# Reading a nanobody interface, mutation by mutation

The target is the abasic site processing protein from Gemmatimonadota.

Target sequence: MCGRYTLTAPEGALVEAFDVPSLTFDLQPRYNIAPGQPCPVVGEDREGRRIGLLEWGLLPAWKDEPKGPFINARAESVATKASFRDAFRRRRCLIPADGFYEWKTEDGKKRPYWLHPSDEGLLSFAGIWESWSRPGQEPRHGFAILTTDANAEVSQIHDRMPVIVEAGDRDAWLSRTSEAGALQRLTRPAPAGTLRLRPVSARVNRPSEDGPELLEPVADD

Starting nanobody, numbered sequentially like the target: DVQLVESGGGLVQAGGSLRLSCAASGFTFEDNLMYWGRQAPGKGREWVSGINFAGDGSAYASSVKGRFTISRDNAKNTLYLQMNNLKPEDTALYYCARLEVDPFRGYIKLYWGQGTQVTVSS

This is the structural model for those sequences.
Amino acid sequence: MCGRYTLTAPEGALVEAFDVPSLTFDLQPRYNIAPGQPCPVVGEDREGRRIGLLEWGLLPAWKDEPKGPFINARAESVATKASFRDAFRRRRCLIPADGFYEWKTEDGKKRPYWLHPSDEGLLSFAGIWESWSRPGQEPRHGFAILTTDANAEVSQIHDRMPVIVEAGDRDAWLSRTSEAGALQRLTRPAPAGTLRLRPVSARVNRPSEDGPELLEPVADD
Amino acid sequence: DVQLVESGGGLVQAGGSLRLSCAASGFTFEDNLMYWGRQAPGKGREWVSGINFAGDGSAYASSVKGRFTISRDNAKNTLYLQMNNLKPEDTALYYCARLEVDPFRGYIKLYWGQGTQVTVSS
Repeated sequence: MCGRYTLTAPEGALVEAFDVPSLTFDLQPRYNIAPGQPCPVVGEDREGRRIGLLEWGLLPAWKDEPKGPFINARAESVATKASFRDAFRRRRCLIPADGFYEWKTEDGKKRPYWLHPSDEGLLSFAGIWESWSRPGQEPRHGFAILTTDANAEVSQIHDRMPVIVEAGDRDAWLSRTSEAGALQRLTRPAPAGTLRLRPVSARVNRPSEDGPELLEPVADD
Repeated sequence: DVQLVESGGGLVQAGGSLRLSCAASGFTFEDNLMYWGRQAPGKGREWVSGINFAGDGSAYASSVKGRFTISRDNAKNTLYLQMNNLKPEDTALYYCARLEVDPFRGYIKLYWGQGTQVTVSS
């Protein structure tokens, strides 16, 4: 399950990589993005591609007393689950990242690893979003990251990984006209060799920790 | 232009039923969340019910649960509210609403229709 990630790239890198307008919010490097936090998300509307801040945690718009929020949605069922199928059909998005954390369980202990692109570039996770609003309450705009089976390198530490959308597939993922079969093919695991693993300090376990020292390698022992 | 036109209101005795309709035009109806709200005399506007895009998920205010049913017909661009077992406290001007959403610009706005009057006599 993807529950932590990083986005340390500057604005210019996001604008260029995702072909979006200038940001309307402050962007600071973040080394420990956790559920419930506002995160940069790329979407597409009638006027083109956009980037904005959405909460990591999707609330289905039709629920009166929503449980959740949901931080992940399994790609294998997202098209059919009541909580996700409408968003999957109509409200897909991309989540920029330069890496994510996963924990390997060995002998009852959890050891964090930072997974990052082999080419040192940006990742984009496949996501879905939803807006929840009731009169007299603050609106909430949330997203969930799609997950899939781990590829070769991720399976060394965990059995699931985020769906990673390659640069050449981003248009198809965001397009309102993409067919369900095409979308399904975009949710398979990233090819072997896409990611490198780096063991990191258990300080990342605290969501309040946030700084470049979280990415410093540690001994894998 | 976006238009939301409610109909089906009227005078009914307590315990009775009414079905409200909302005809929508000027936007892609099936791409929008839809709500019903109401406003009783001298009171603020109250959310009543909402429905997802496909029409297979809905939510209700506690005061109407079990008595009211929201539905939509995307082929006809029409939103419905079936109101059963009506009570005098259900007397209000009933509005449908379109939820316009652009979270990438930090924007969410409800657009309300003109309303249809429901009066429940004791």

Every structure and effect described here is a computer prediction, not a measurement.

## Round 1

What happens when V101W and F104Q enter the binder's CDR3 loop together? Predicted affinity decreases, and the starting design remains the baseline.

Val101 rests against the target's Trp129 and Ser131, while Phe104 covers target Val41, Val42, Gly43, Arg50, Leu54 and Trp129. The variant cannot be placed reliably. Polar glutamine may suit that largely hydrophobic patch poorly, or tryptophan may be too bulky at 101.

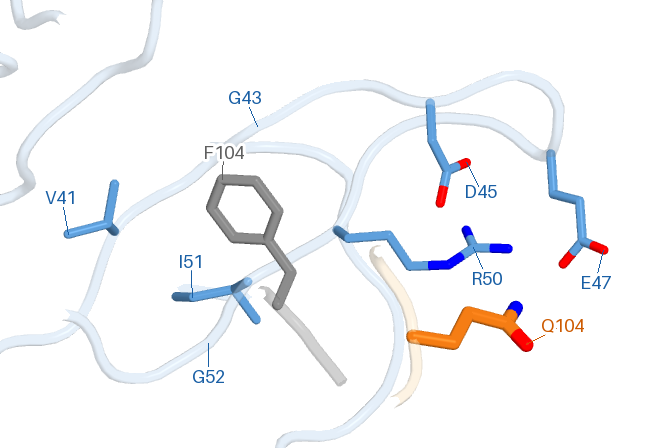
F104Q overlaid on the earlier pose, with the old side chain gray, the new one orange and target residues, including Val41, Gly43 and Arg50, blue. Only one of the repeated predictions is pictured each time, with dashes for its possible hydrogen bonds; the text goes by what most predictions agree on, which may be fewer bonds.

## Round 2

Does removing a CDR3 charge with D102N matter? Computed binding goes up, and the mutation joins the baseline.

Asp102 sits near the target's Asp45, putting like charges side by side. Asparagine is similar in size but neutral, and it hydrogen bonds to that same aspartate. Trading repulsion for attraction probably explains the gain, even though the binder's Phe104 loses its packing against target Arg50.

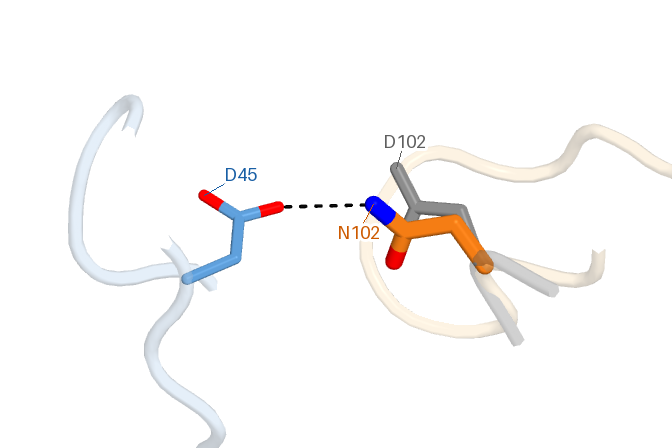
D102N beside target Asp45.

## Round 3

What does an added hydroxyl do in CDR2, through F53Y? Predicted affinity is essentially unchanged, so Phe53 stays.

Phenylalanine lies against target Arg91 and Glu130, tyrosine against Asp86 and Arg91. Meanwhile, the binder's Trp47 gains contact with target Asp64, and its Ala54 loses contact with target Asp86. It looks like an even exchange.

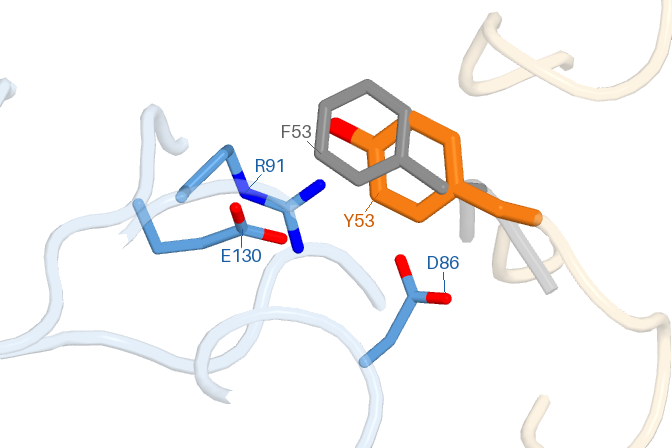
F53Y with target Asp86, Arg91 and Glu130.

## Round 4

How does a smaller, polar side chain fare in CDR3, with I108S? Predicted affinity increases, and Ser108 is carried forward.

Isoleucine presses against the target's Pro139 and His141, whereas serine only grazes Pro139. Nearby, binder Phe104 regains target Arg50, while binder Arg105 stops packing against target Glu47. Less bulk may let the loop settle better, though the contacts alone do not establish why.

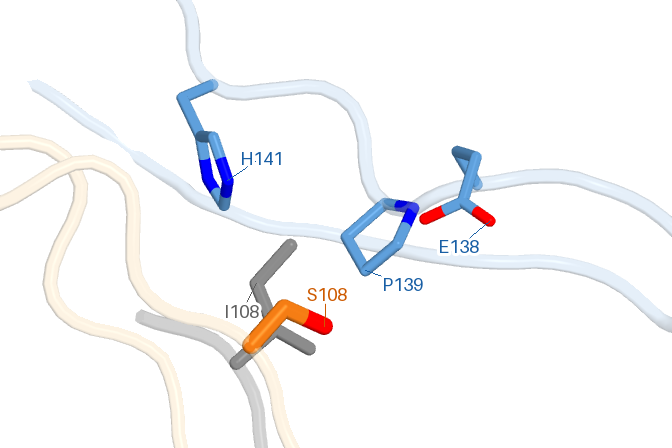
I108S near target Glu138, Pro139 and His141.

## Round 5

What follows from pairing I51F in CDR2 with N102T in CDR3? Computed binding goes down, and neither is kept.

Ile51 has no consistent partner, and phenylalanine merely brushes target Trp62. Threonine gives up Asn102's hydrogen bond to target Asp45, although binder Ser108 gains one to target His141. The lost bond is a plausible cause, but the two mutations are not tested separately.

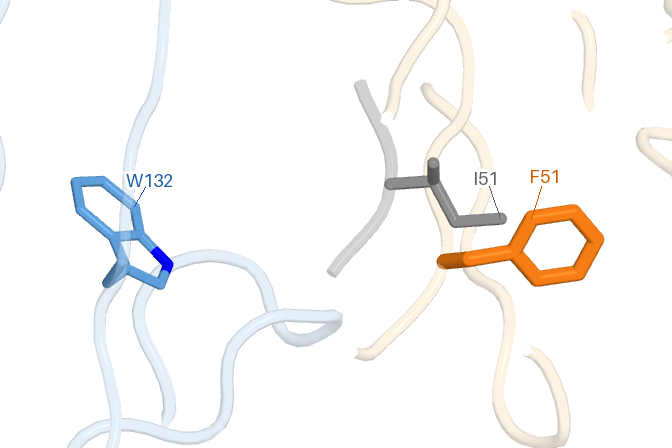
I51F with target Trp132.

## Round 6

And if neighbouring CDR3 residues change together, as F104L and R105D? Predicted affinity is far lower, so the baseline stands.

Phe104 spans the hydrophobic patch on the target's strands, and Arg105 forms salt bridges with target Asp45 and Glu47, despite lying near the positive Arg50. No dependable pose emerges for the variant. Aspartate would presumably repel both acids, and leucine lacks the broad aromatic face, so either could contribute.

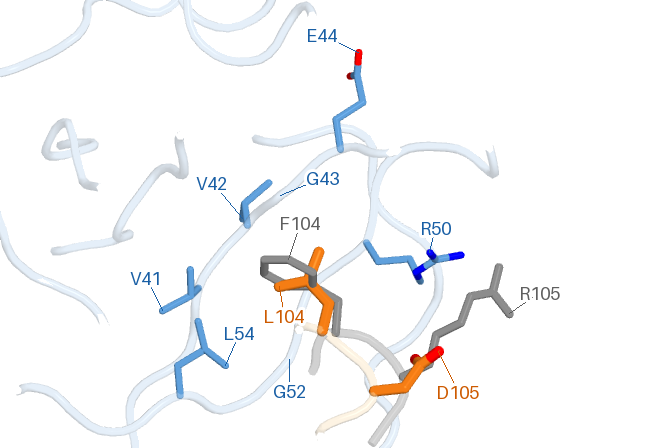
F104L and R105D with target residues including Val41, Glu44, Arg50 and Leu54.

## Round 7

What does a positive charge bring to CDR2, through A54K? Predicted affinity decreases, and alanine stays.

Ala54 fits against Asp86 on a target helix. Lysine might seem a natural partner for that acid, yet it makes only glancing contact and no salt bridge. The short side chain apparently suits the spacing better.

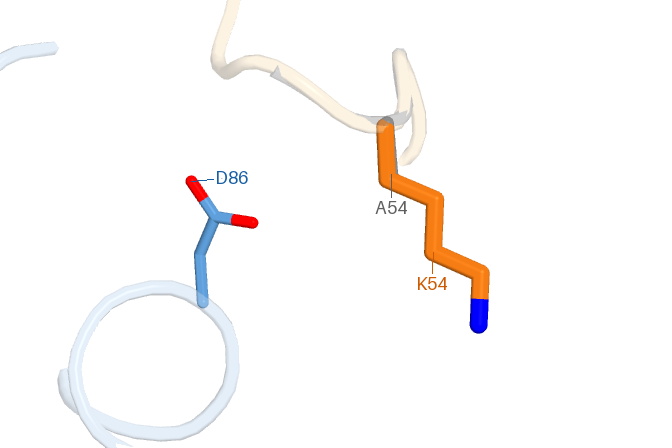
A54K beside target Asp86, with the old binder overlaid on the new pose.

## Round 8

How does CDR1 respond to L33S? Computed binding goes down, so the baseline keeps leucine.

Leu33 skims target Ser131 and Ser133, and serine is just as lightly engaged with Ala61 and Glu130. The cost may be indirect: binder Phe53 loses its packing on target Arg91, although binder Arg105 gains a hydrogen bond to the backbone of target Glu47.

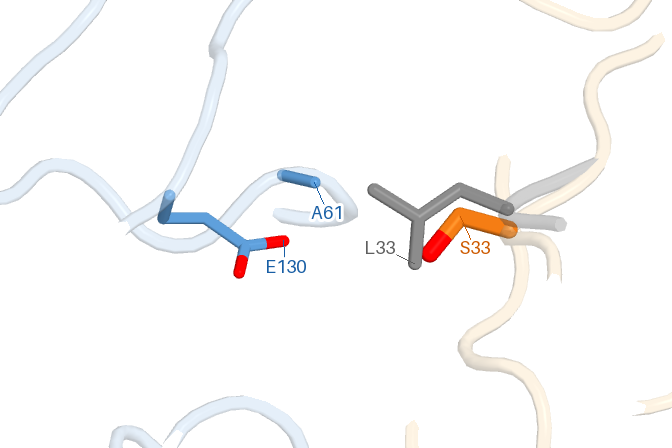
L33S with target Ala61 and Glu130, the old binder superimposed on the new pose.

## Round 9

What if P103G swaps a rigid CDR3 residue for a flexible one? Predicted affinity holds about level, and proline is retained.

Pro103 nestles against target Leu54, Trp129 and His141, which glycine scarcely reaches. New contacts elsewhere may compensate: the binder's Tyr35 and Ser108 hydrogen bond to the target's Ala61 backbone and Ser133 respectively, and its Leu110 meets target Pro135.

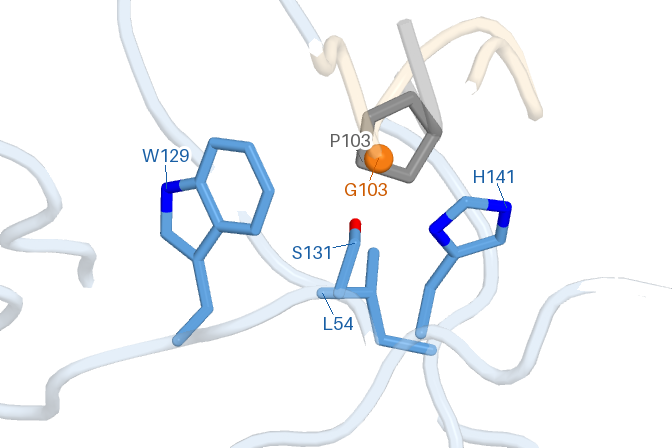
P103G among target Leu54, Trp129, Ser131 and His141.

## Round 10

What comes of placing a large ring in CDR2 with G57W? Predicted affinity is lower, and glycine remains.

Gly57 lightly touches target Ala61 and Trp62, while tryptophan packs against Trp62. That added contact does not explain the decline. Perhaps the loop needs glycine's backbone freedom.

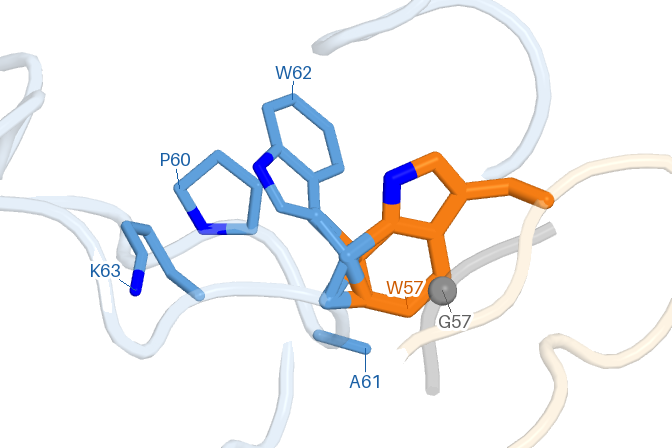
G57W alongside target Pro60, Ala61, Trp62 and Lys63.

## Round 11

How does F53Y behave alongside another CDR2 mutation, S58K? Computed binding goes down, and the pair is dropped.

Residue 53 keeps target Arg91 and exchanges Ser131 for Asp86. Ser58 brushes target Trp62 and Asp64, lysine only Trp62. Since F53Y alone is neutral on an earlier baseline, suspicion falls on lysine, though these faint contacts offer no clear mechanism.

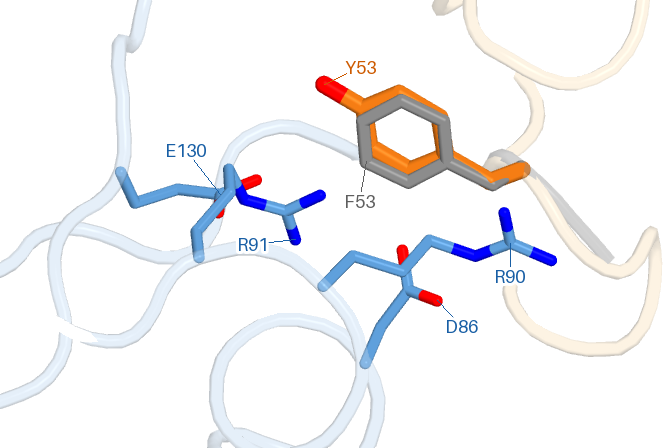
F53Y with target Asp86, Arg90, Arg91 and Glu130, the old binder overlaid on the new pose.

## Round 12

And what if F53Y is paired with G50Y, also in CDR2? Predicted affinity decreases, leaving the baseline as it is.

Gly50 makes no lasting contact. Tyr50 hydrogen bonds to the target's Arg134 and the backbone of Ala61, Trp62 and Lys63, and Tyr53 bonds to target Arg91. Binder Phe104, however, loses target Arg50. Accommodating the extra ring may cost more than the new bonds repay.

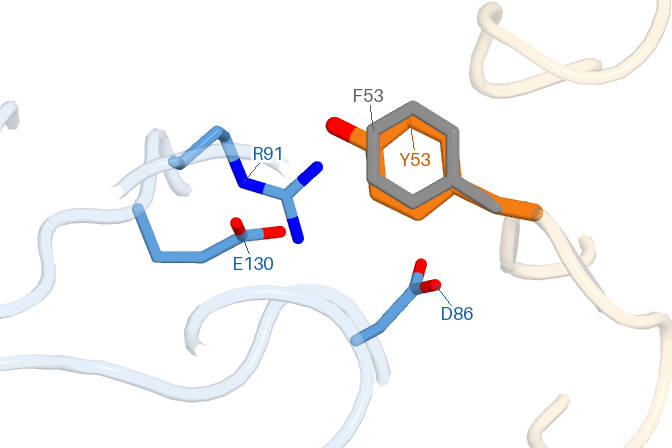
F53Y near target Asp86, Arg91 and Glu130, the old binder superimposed on the new pose.

## Round 13

What does a long, charged side chain do in CDR3, through P103K? Predicted affinity decreases sharply, so proline stays.

Lysine forms a salt bridge with target Glu47 but abandons proline's seat on Leu54, Trp129 and His141. The binder also loses the links from its Asp31, Asn102 and Arg105 to target Arg176, Asp45 and Glu47 respectively. The new bridge seems to come at the expense of an existing network.

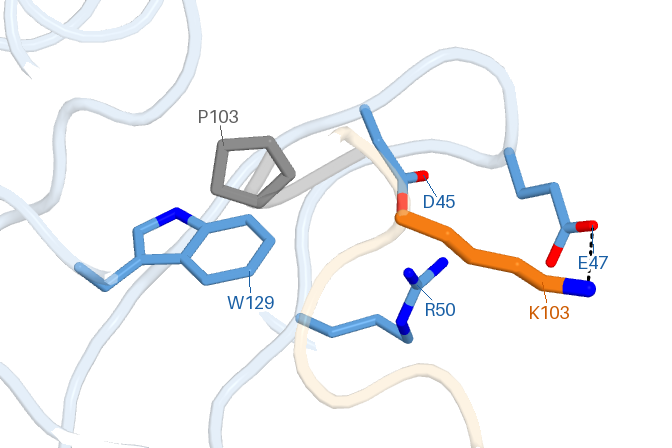
P103K with target Asp45, Glu47, Arg50 and Trp129, the old binder overlaid on the new pose.

## Round 14

What if F53M replaces the CDR2 ring with a flexible chain? Computed binding hardly moves, and Phe53 is kept.

Phenylalanine leans on target Arg91 and Ser131. Methionine lies against Asp86 and Arg90 instead, with its backbone hydrogen bonding to Asp86. This position appears to accept several large side chains.

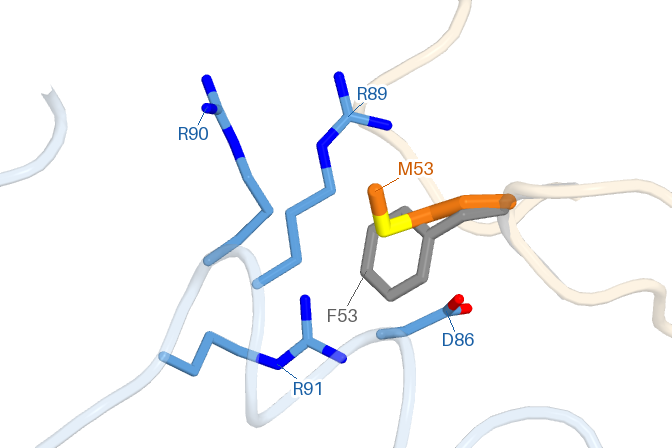
F53M near target Asp86, Arg89, Arg90 and Arg91, the old binder superimposed on the new pose.

## Round 15

How does a small polar residue fare in CDR3, with P103S? Predicted affinity is much lower, and the mutation is set aside.

The binder shifts, and proline's packing gives way to faint contacts with target Asp45, Arg50 and Trp129. Despite some new contacts elsewhere, binder Asn102 and Arg105 lose their bonds to target Asp45 and Glu47. Because glycine is tolerated, polarity seems a likelier problem than lost rigidity.

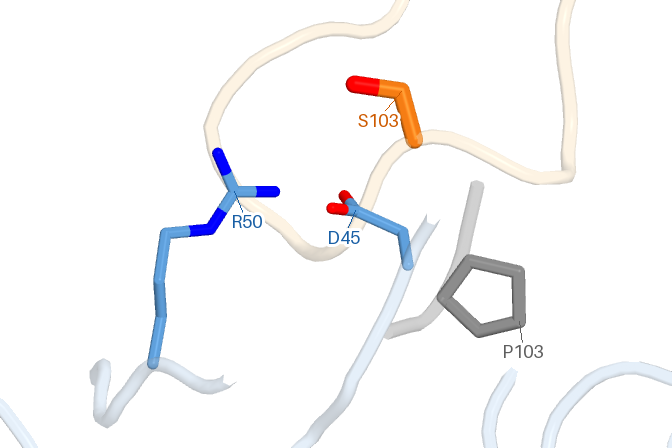
P103S with target Asp45 and Arg50, the old binder overlaid on the new pose.

## Round 16

What results from combining D56T in CDR2 with F104Y in CDR3? Computed binding goes up by a wide margin, and both enter the baseline.

Tyr104 keeps phenylalanine's packing on target Val41, Val42, Gly43, Arg50 and Leu54, and now hydrogen bonds to Trp129. Residue 56 goes from grazing target Trp62 and Ala82 to grazing Pro60, whose backbone gains a hydrogen bond from binder Asn52. Either mutation, or both, could supply the gain.

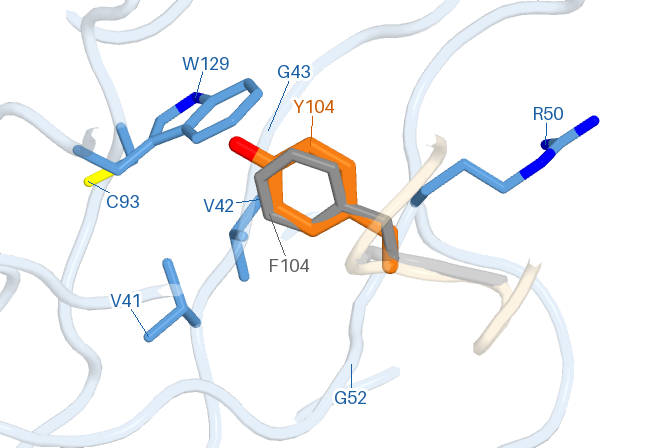
F104Y among target residues including Val41, Val42, Gly43, Arg50 and Trp129.

## Round 17

What about I51M in CDR2 together with P103T in CDR3? Predicted affinity decreases steeply, and neither is adopted.

Ile51 only skims target Trp62, while Pro103 sits against target Leu54, Trp129 and His141. The variant's placement is too uncertain to interpret. Another polar residue at 103 is the likelier cause, although methionine cannot be excluded.

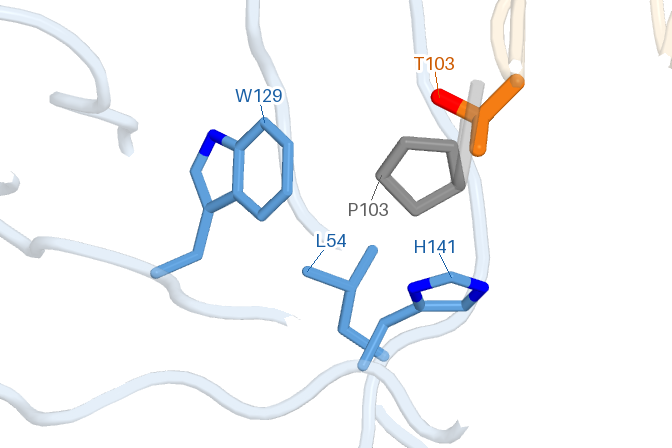
P103T overlaid on the earlier pose, with target Leu54, Trp129 and His141.

## What does this target want from a binder?

The best design overall comes from round 16. It carries D56T, D102N, F104Y and I108S, and its predicted affinity is far higher than the starting design's.

Final sequence: DVQLVESGGGLVQAGGSLRLSCAASGFTFEDNLMYWGRQAPGKGREWVSGINFAGTGSAYASSVKGRFTISRDNAKNTLYLQMNNLKPEDTALYYCARLEVNPYRGYSKLYWGQGTQVTVSS

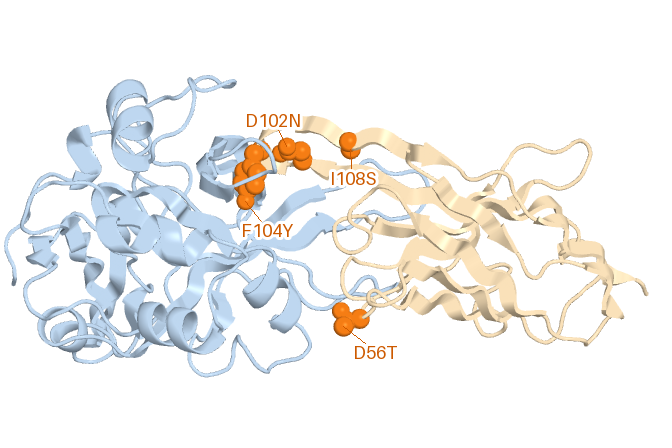
The final complex, with the target pale blue, the binder pale orange and side chains that differ from the start as orange spheres.

The predictions favor a CDR3 that covers the target's hydrophobic strand surface, with proline at 103 and an aromatic ring at 104, best seen as Tyr104 in company with Thr56. Beside these, they favor neutral Asn102 facing target Asp45, positive Arg105 facing target Glu47, and a small serine at 108.

Elsewhere in the modelled interface, binder Asp31 pairs with target Arg176, and binder Leu33, Tyr35 and Asn52 gather around target Trp62. Position 53 accepts phenylalanine, tyrosine or methionine.

The predictions disfavor polar or charged side chains at binder position 103, an acid at 102, serine at 33, and bulk at 54 or 57. Paired mutations also caution against bulk at 50, losing the ring at 104 and reversing the charge at 105. Extra contacts alone do not guarantee higher predicted affinity.